Mutating a minibinder against the methyltransferase TrmK

The target is TrmK, a tRNA (adenine(22)-N(1))-methyltransferase from a Bdellovibrionales bacterium, possibly just one domain of it. The site is a set of beta strands together with a neighbouring helix and loops.

Target sequence: MRMVEAKTFKISPRLDYLFQQLQPGTDVWDLACDHGLVGMKAVVSGQFPSVTFVDKSVEAVEVLKRDFCVKLGGFDHSVDVAIVNGDMLEVPLPSENASLVVAGVGAHLICRFIKRVPLGSNLTLVLGPNKNPDEVERALKDLGWHITSQEVLIEKGRERTVFTAIVEGSIELQRAGDRRNQ

Starting binder, 67 residues: MEEIVENFFSEKEFEELIREYGLSKEEVKKLIEELEEELKKRGITIFFGMPRSFFRLIIKILERLKK

This is the structural model for those sequences.
């Protein structure tokens, strides 16, 4: 089943790594999703209660909607799906229990995205800048994110860095709150 | 365009909103209009479904309408 869908989708090592970084049980957001391969793999996996696709290109979201109708026989009732045309820098973002993916875009855009993400509970960022990963690393650290994974993958002869990060302050506040209540 | 809007607020979802909050059809239409207006200010169009983060905005609008 997944092997058949893997052969239907062109899957890169980076795509597989991005998917593996998603926290099971969270709402997945595939932002600036283009073809939406990470989000579609998330839907097929059944590990997430919802997947939201966002892209500013009307053509990209139209293709994505068509792909769901053709390739998946419509939408799986076990996973809530949303498809949104809009800018990832403007769309209302989740404040809890979510995994947010931004990959295949420039570091500058990713840094602007990080600035607008709420520092809420149980949030995971999965970020794949095309270039200048040091800029993304600095932004994560400056804005209160703890990097849990940083991997360099080779894609078509190019180095692609992927960051996985969680909200550090939220974790500390949750643990402190638990002790005070006991 | 029209299909996209209707998919956002399906007939079943529309009926559930009326039941849960005791809303008239006119109140639900106003809810949809206010939500669409807020999203339009951000350049956002929903092609399918409803993201969970948007639900909080819907609830905030509903609370204003229930006054």
């Amino acid at each position: 089943m997944r092997m058949v869908e893997a052969k239907t989708f062109k899957i890169s090592p980076r795509l597989d790594y991005l998917f593996q970084q998603l926290q099971p049980g969270t709402d997945v957001w595939d932002l600036a999703c283009d073809h939406g391969l990470v989000g579609m793999k998330a839907v097929v996996s059944g590990q997430f209660p919802s997947v939201t696709f966002v892209d500013k290109s009307v053509e990209a979201v139209e293709v994505l909607k068509r792909d769901f109708c053709v390739k998946l026989g419509g939408f799986d009732h076990s996973v809530d799906v949303a498809i949104v045309n809009g800018d990832m820098l403007e769309v209302p973002l989740p404040s809890e229990n979510a995994s947010l993916v931004v990959a295949g875009v420039g570091a500058h855009l990713i840094c602007r995205f990080i600035k607008r993400v709420p520092l809420g509970s149980n949030l995971t960022l999965v970020l794949g800048p095309n270039k200048n990963p040091d800029e993304v690393e600095r932004a994560l650290k400056d804005l209160g994110w703890h990097i849990t994974s940083q991997e360099v993958l080779i894609e078509k002869g190019r180095e692609r860095t992927v960051f996985t990060a969680i909200v550090e302050g939220s974790i500390e506040l949750q643990r402190a709150g638990d002790r005070r209540n006991q | 365009m029209e299909e996209i809007v209707e998919n956002f607020f399906s007939e079943k979802e529309f009926e559930e909103l009326i039941r849960e909050y005791g809303l008239s059809k006119e109140e639900v239409k106003k809810l949809i209009e206010e939500l669409e207006e807020e999203l339009k200010k951000r350049g956002i169009t929903i092609f399918f479904g409803m993201p969970r983060s948007f639900f909080r905005l819907i609830i905030k609008i509903l609370e204003r309408l229930k006054k």

No assay stands behind what follows: every structure and outcome is computed. Each design is made from, and compared with, the best one so far, called the parent sequence. Mutations are always in the binder.

Design 1. I44Q + F54L alters a loop isoleucine lying against the target's Val91 and a helix phenylalanine touching its Val84, Val91 and Pro92. Under these mutations, predicted affinity moves sharply downward. The model cannot place the binder with confidence. Making one side chain polar and the other smaller probably weakens the cover over this hydrophobic patch.

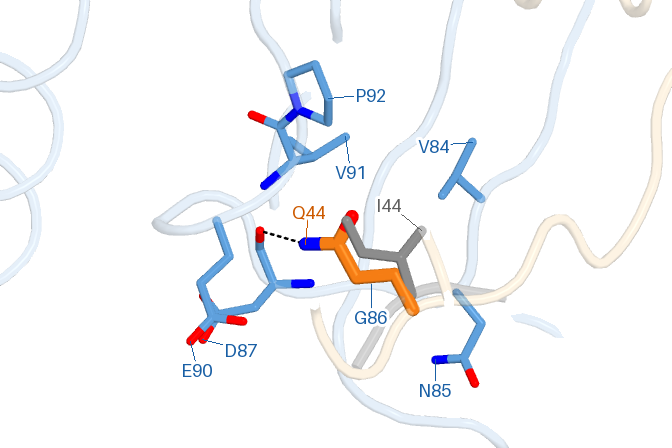
I44Q near target Val91 and Pro92, with the old side chain gray, the new one orange and target residues blue. In every panel, a dashed line is a polar contact in that particular model; the discussion ignores those that don't recur across predictions.

Design 2. F47E + S53A changes strand residue Phe47, which touches the target's Val58, Val61, Glu62, Ile83 and Asn85, and helix residue Ser53, which touches its Trp29, Leu93 and Pro94 and hydrogen-bonds to the Pro92 backbone. Per the model, binding moves upward, and this becomes the parent sequence. Glu47 keeps the backbone hydrogen bond to target Ile83 and forms a salt bridge with Lys65, although the like charge of Glu62 is close. Ala53 keeps the packing without the hydrogen bond, and binder Phe48 gains target Val81. The salt bridge is a plausible cause, but neither mutation is tested alone.

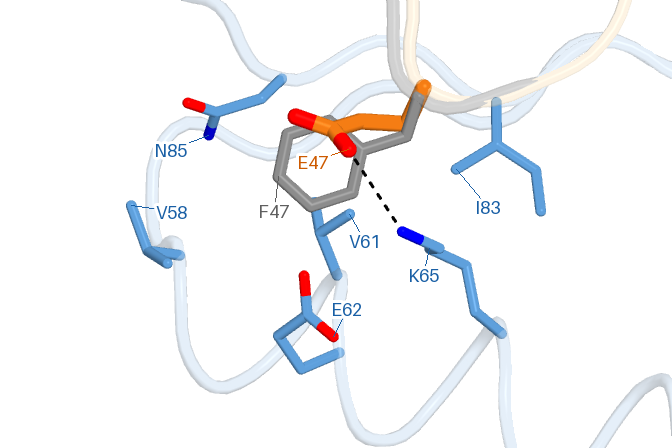
F47E among target Val61, Glu62, Lys65 and Ile83.

Design 3. I44F + F54Y enlarges Ile44, now against the target's Glu90 and Val91, and Phe54, against its Val91 and Pro92. If we introduce the pair, we see looser predicted binding, so the parent stays. Phe44 additionally reaches target Gly86, Tyr54 trades Val91 for Trp29, and binder Pro51 loses target Val84. Binder Glu13 also comes near the like charge of target Asp80. The larger side chains may disturb the fit.

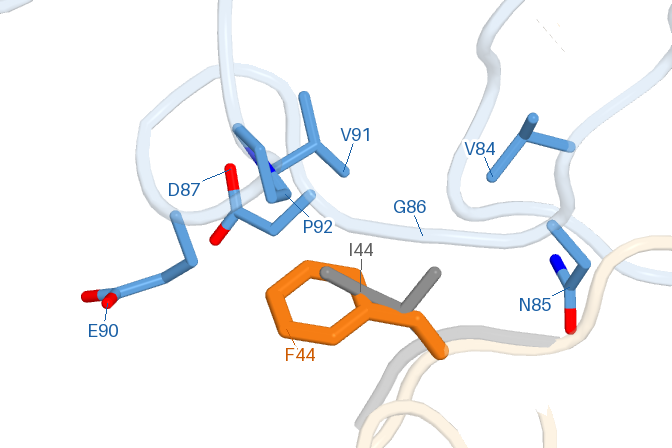
I44F beside target Gly86, Glu90 and Val91.

Design 4. F9M + I46V changes Phe9, in the first helix with no lasting target contact, and strand residue Ile46, which only grazes target Ile83. In summary, the predicted direction for binding is downward, and both mutations are dropped. The new residues meet the target much as the old ones do, so contacts do not explain the loss.

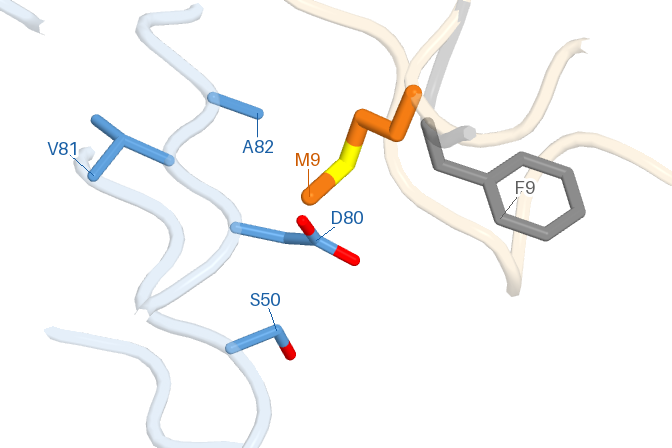
F9M with target Asp80, Val81 and Ala82.

Design 5. I44F + T45D changes Ile44, on the target's Glu90 and Val91, and Thr45, whose backbone hydrogen-bonds to that of target Asn85. In silico, affinity falls far below that of the parent sequence, which is kept. No reliable complex emerges. Aspartate is a poor strand former and may unsettle the backbone pairing, though Phe44 could also contribute.

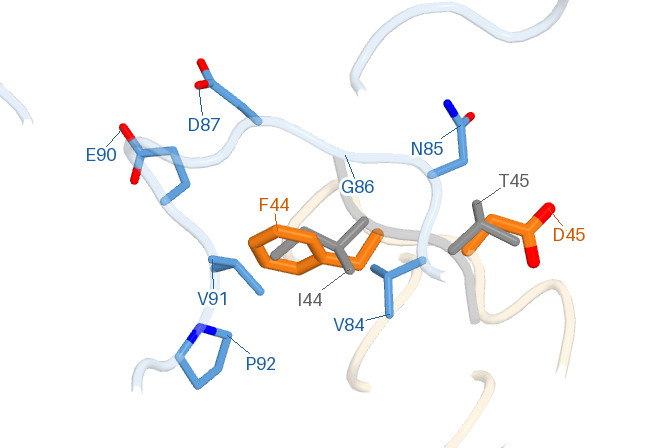
I44F + T45D near target Asn85, Glu90 and Val91.

Design 6. I44F + G49L makes the same change over the target's Glu90 and Val91 and replaces loop residue Gly49, which brushes its Val81 and Ala82. Under this pair, predicted affinity drops steeply, and the parent stands. The binder's position is uncertain. Glycine allows backbone angles and close approaches that leucine does not, and this loop may need them.

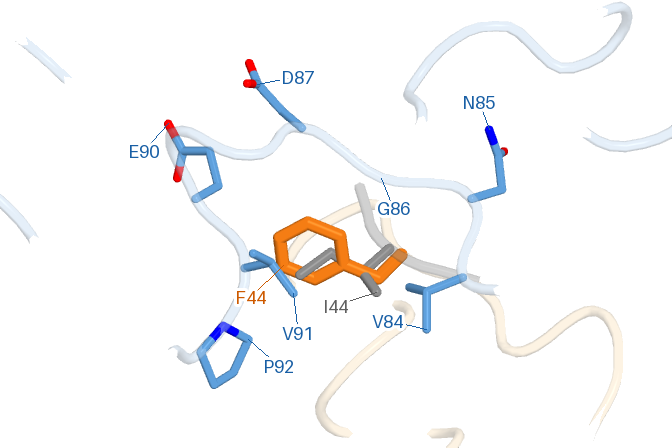
I44F with target Gly86, Glu90 and Val91.

Design 7. R42Y + I44T replaces helix residue Arg42, in slight contact with the target's Glu90 and Pro92, and Ile44, against its Glu90 and Val91. Per the model, binding moves far downward, and neither mutation is kept. There is no trustworthy structure to inspect. Threonine's hydroxyl may suit Val91 poorly, and tyrosine removes a positive charge near Glu90.

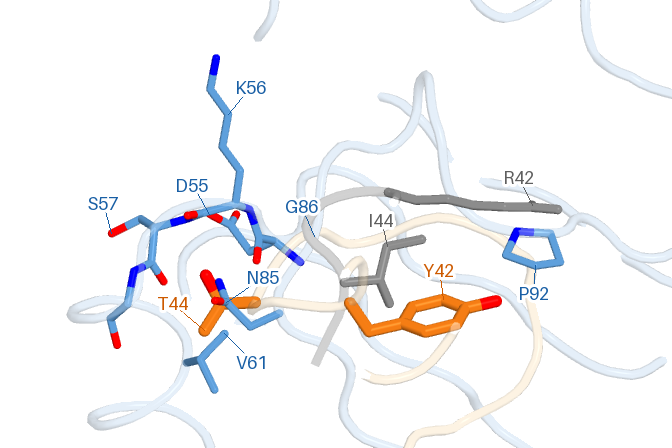
R42Y + I44T laid onto the parent's pose, with target Asn85, Gly86 and Pro92.

Design 8. G43Y + T45V changes loop residue Gly43, which skims the target's Asn85 and Gly86, and Thr45, paired with the Asn85 backbone. If we introduce both, we see much looser predicted binding, and the parent remains. The model settles on no dependable arrangement. Valine resembles threonine in shape, so a bulky ring in place of glycine is the likelier problem.

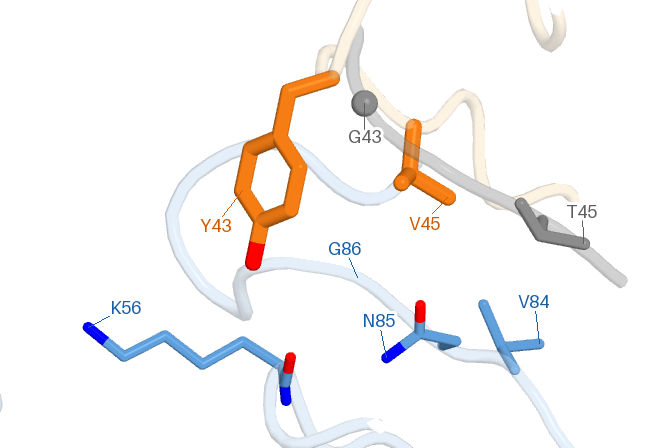
G43Y + T45V laid onto the parent's pose, beside target Asn85 and Gly86.

Design 9. E47D + F48E alters both strand residues that hydrogen-bond to the target's Ile83 backbone: Glu47, bridged to its Lys65, and Phe48, against its Phe75, Val81 and Ile83. In summary, the predicted direction is steeply downward, and the design is set aside. The docking is unreliable. Aspartate may be too short for Lys65, while Glu48 would bring charge to a hydrophobic surface.

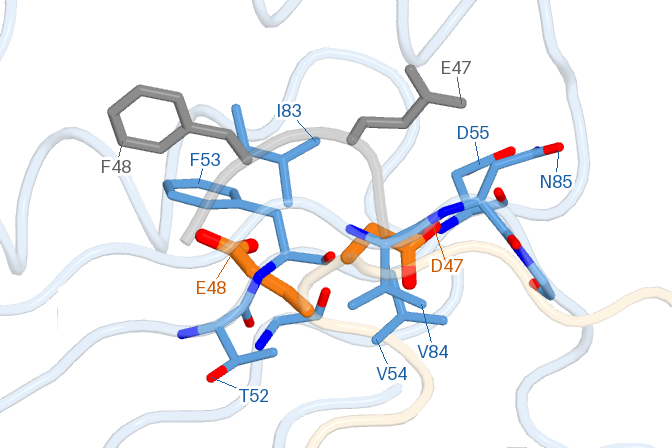
E47D + F48E laid onto the parent's pose, near target Ile83, Val84 and Asn85.

Design 10. E47K + G49A reverses the charge facing the target's Lys65 and adds a methyl group at Gly49, next to its Val81 and Ala82. In silico, affinity declines greatly, so the parent is retained. No credible binding mode is found. Lys47 could repel Lys65, and even alanine may strain the loop.

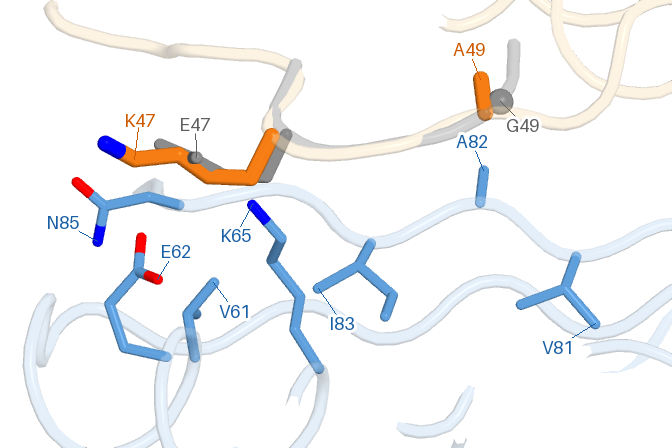
E47K + G49A with target Glu62, Lys65, Val81 and Ala82.

Design 11. G49V + R52H replaces Gly49, beside the target's Val81 and Ala82, and helix residue Arg52, salt-bridged to its Asp80. Under these mutations, predicted affinity moves far downward, and the parent is unchanged. The binder again lacks a well-defined position. Histidine, shorter and mostly neutral, would probably lose the bridge, and valine may crowd the loop.

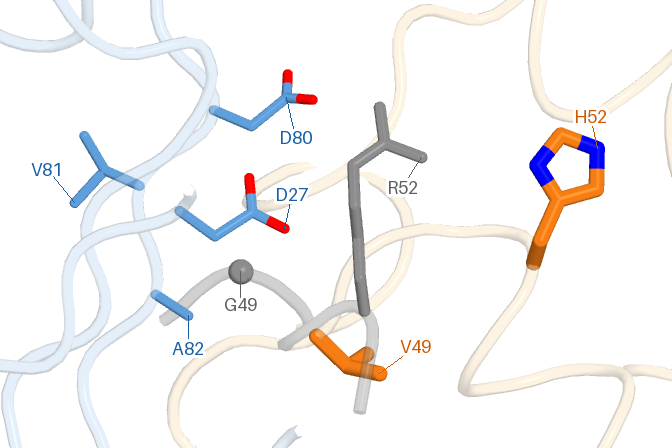
G49V + R52H laid onto the parent's pose, near target Asp27, Asp80, Val81 and Ala82.

Design 12. R42K + T45I changes Arg42, lightly touching the target's Glu90 and Pro92, and Thr45, hydrogen-bonded to the Asn85 backbone. Per the model, binding moves upward, giving a new parent sequence. Lys42 has no persistent target contact, and Ile45 keeps the backbone bond. Binder Leu57 gains target Pro92, while Phe48 loses target Phe75 and Ala53 loses target Trp29. The benefit seems indirect, perhaps from a steadier strand or a reseated helix.

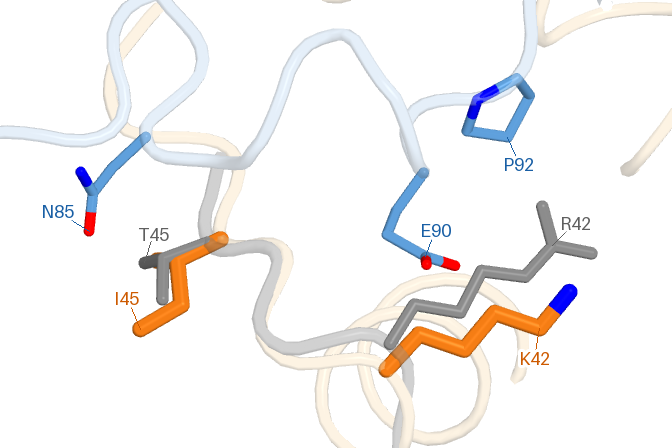
R42K + T45I near target Asn85, Glu90 and Pro92.

Design 13. E11K + I44V changes loop residue Glu11, which has no regular target contact, and Ile44, on the target's Glu90 and Val91. If we introduce the pair, we see tighter predicted binding, and it becomes the parent sequence. Lys11 forms a salt bridge with target Asp80, and Val44 keeps isoleucine's contacts. The new charge pair is an appealing explanation, but valine may also fit better.

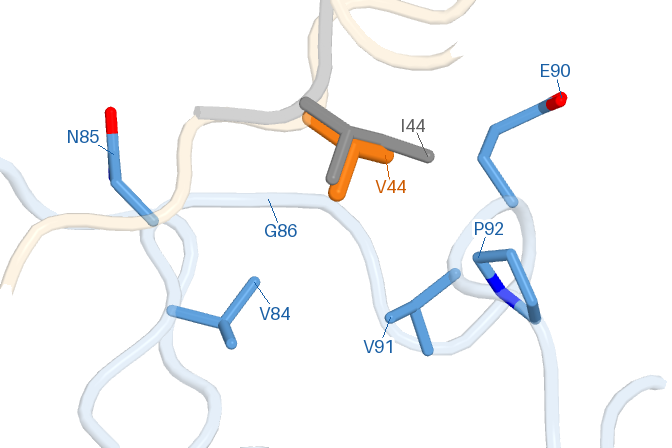
I44V beside target Glu90 and Val91.

Design 14. K42R + I45V restores arginine in place of Lys42, now just brushing target Glu90, and shortens Ile45, paired with target Asn85. In summary, the predicted direction is downward, so the parent stays. The backbone bond survives and Arg42 grazes Glu90 and Pro92. Binder Ala53 regains target Trp29, but Leu57 loses target Pro92. This partly undoes the shifts of design 12, suggesting that the Leu57 contact matters.

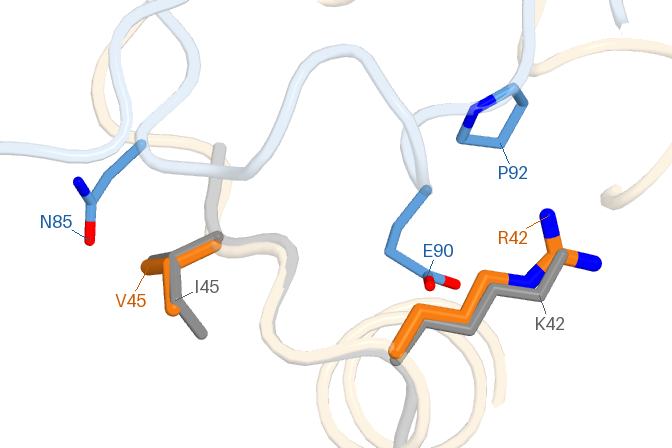
K42R + I45V with target Asn85, Glu90 and Pro92.

Design 15. K42R + I58V makes the same reversion near target Glu90 and trims helix residue Ile58, which has no sustained target contact. In silico, affinity declines, and the parent is kept. Val58 also stays clear of the target. Again Ala53 regains target Trp29 and Leu57 loses target Pro92; Glu47 also loses target Asn85, and binder Arg56 its salt bridge to target Glu96. The recurring shift hints that Arg42 affects how this helix sits.

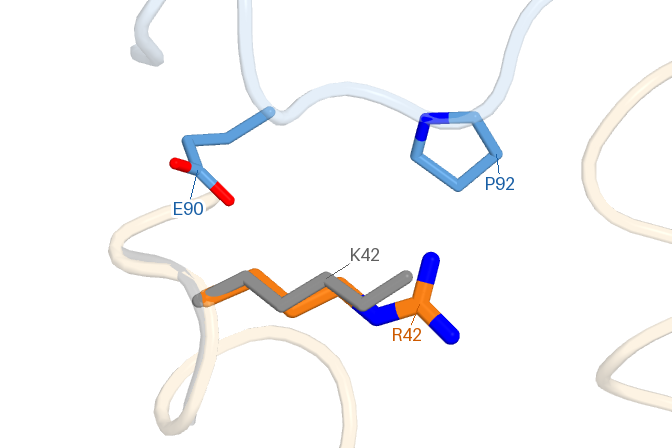
K42R near target Glu90 and Pro92.

Design 16. E47A + G49M replaces Glu47, which touches the target's Val61, Ile83 and Asn85 and bridges to Lys65, and Gly49, close to its Val81 and Ala82. Under this pair, predicted affinity falls sharply, and both mutations are discarded. Ala47 keeps only the backbone bond, Met49 rests on target Ala82, and the binder shifts. Its Phe48 gains target Lys65 and Phe68, and its Met50 gains target Phe75, but Lys11 loses target Asp80 and Pro51 loses target Trp29 and Thr52. The new contacts apparently cannot make up for the lost ones.

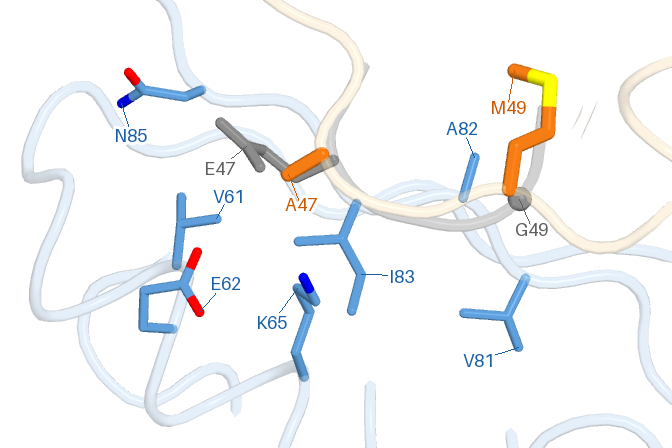
E47A + G49M among target Val61, Lys65, Ala82 and Ile83.

Design 17. I45V + I46V shortens strand residues Ile45, bonded to the target's Asn85 backbone, and Ile46, at the fringe of its Ile83. Per the model, binding moves downward, leaving the parent in place. Both valines keep those contacts, but binder Glu47 loses target Asn85. Smaller side chains may support the strand less well, though the contacts say little.

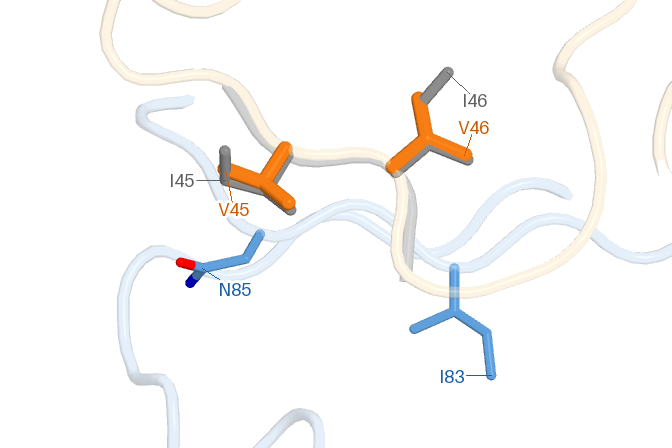
I45V + I46V beside target Ile83 and Asn85.

The best is design 13, predicted to bind far better than the start, with a confidently modelled interface. It carries E11K + R42K + I44V + T45I + F47E + S53A.

Final sequence: MEEIVENFFSKKEFEELIREYGLSKEEVKKLIEELEEELKKKGVIIEFGMPRAFFRLIIKILERLKK

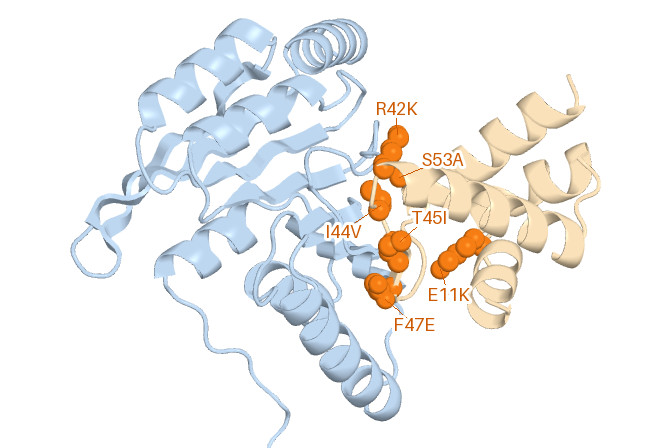
The final complex, with the target pale blue, the binder pale orange and side chains that differ from the start as orange spheres.

The predictions favor a binder strand paired with the target's Ile83 and Asn85 through the backbone of positions 45, 47 and 48. They favor isoleucine at 45 and 46, glutamate at 47 to reach target Lys65, and phenylalanine at 48 against target Val81 and Ile83. Nonpolar side chains cover the adjoining surface: Val44 on target Val91, Pro51 on target Trp29 and Val84, Ala53 on target Pro94, Phe54 on target Trp29, Val91 and Pro92, and Leu39 and Leu57 on target Pro92. Positive charges meet the acidic rim, with Lys11 at target Asp80 and Arg56 at target Glu96.

The predictions disfavor replacing Gly43 or Gly49, polar or aromatic residues at 44, a shortened, neutral or positive side chain at 47, and negative charge at 45 or 48. They also lean toward lysine over arginine at 42. Since every design changes a pair of residues, each single-position preference remains an inference.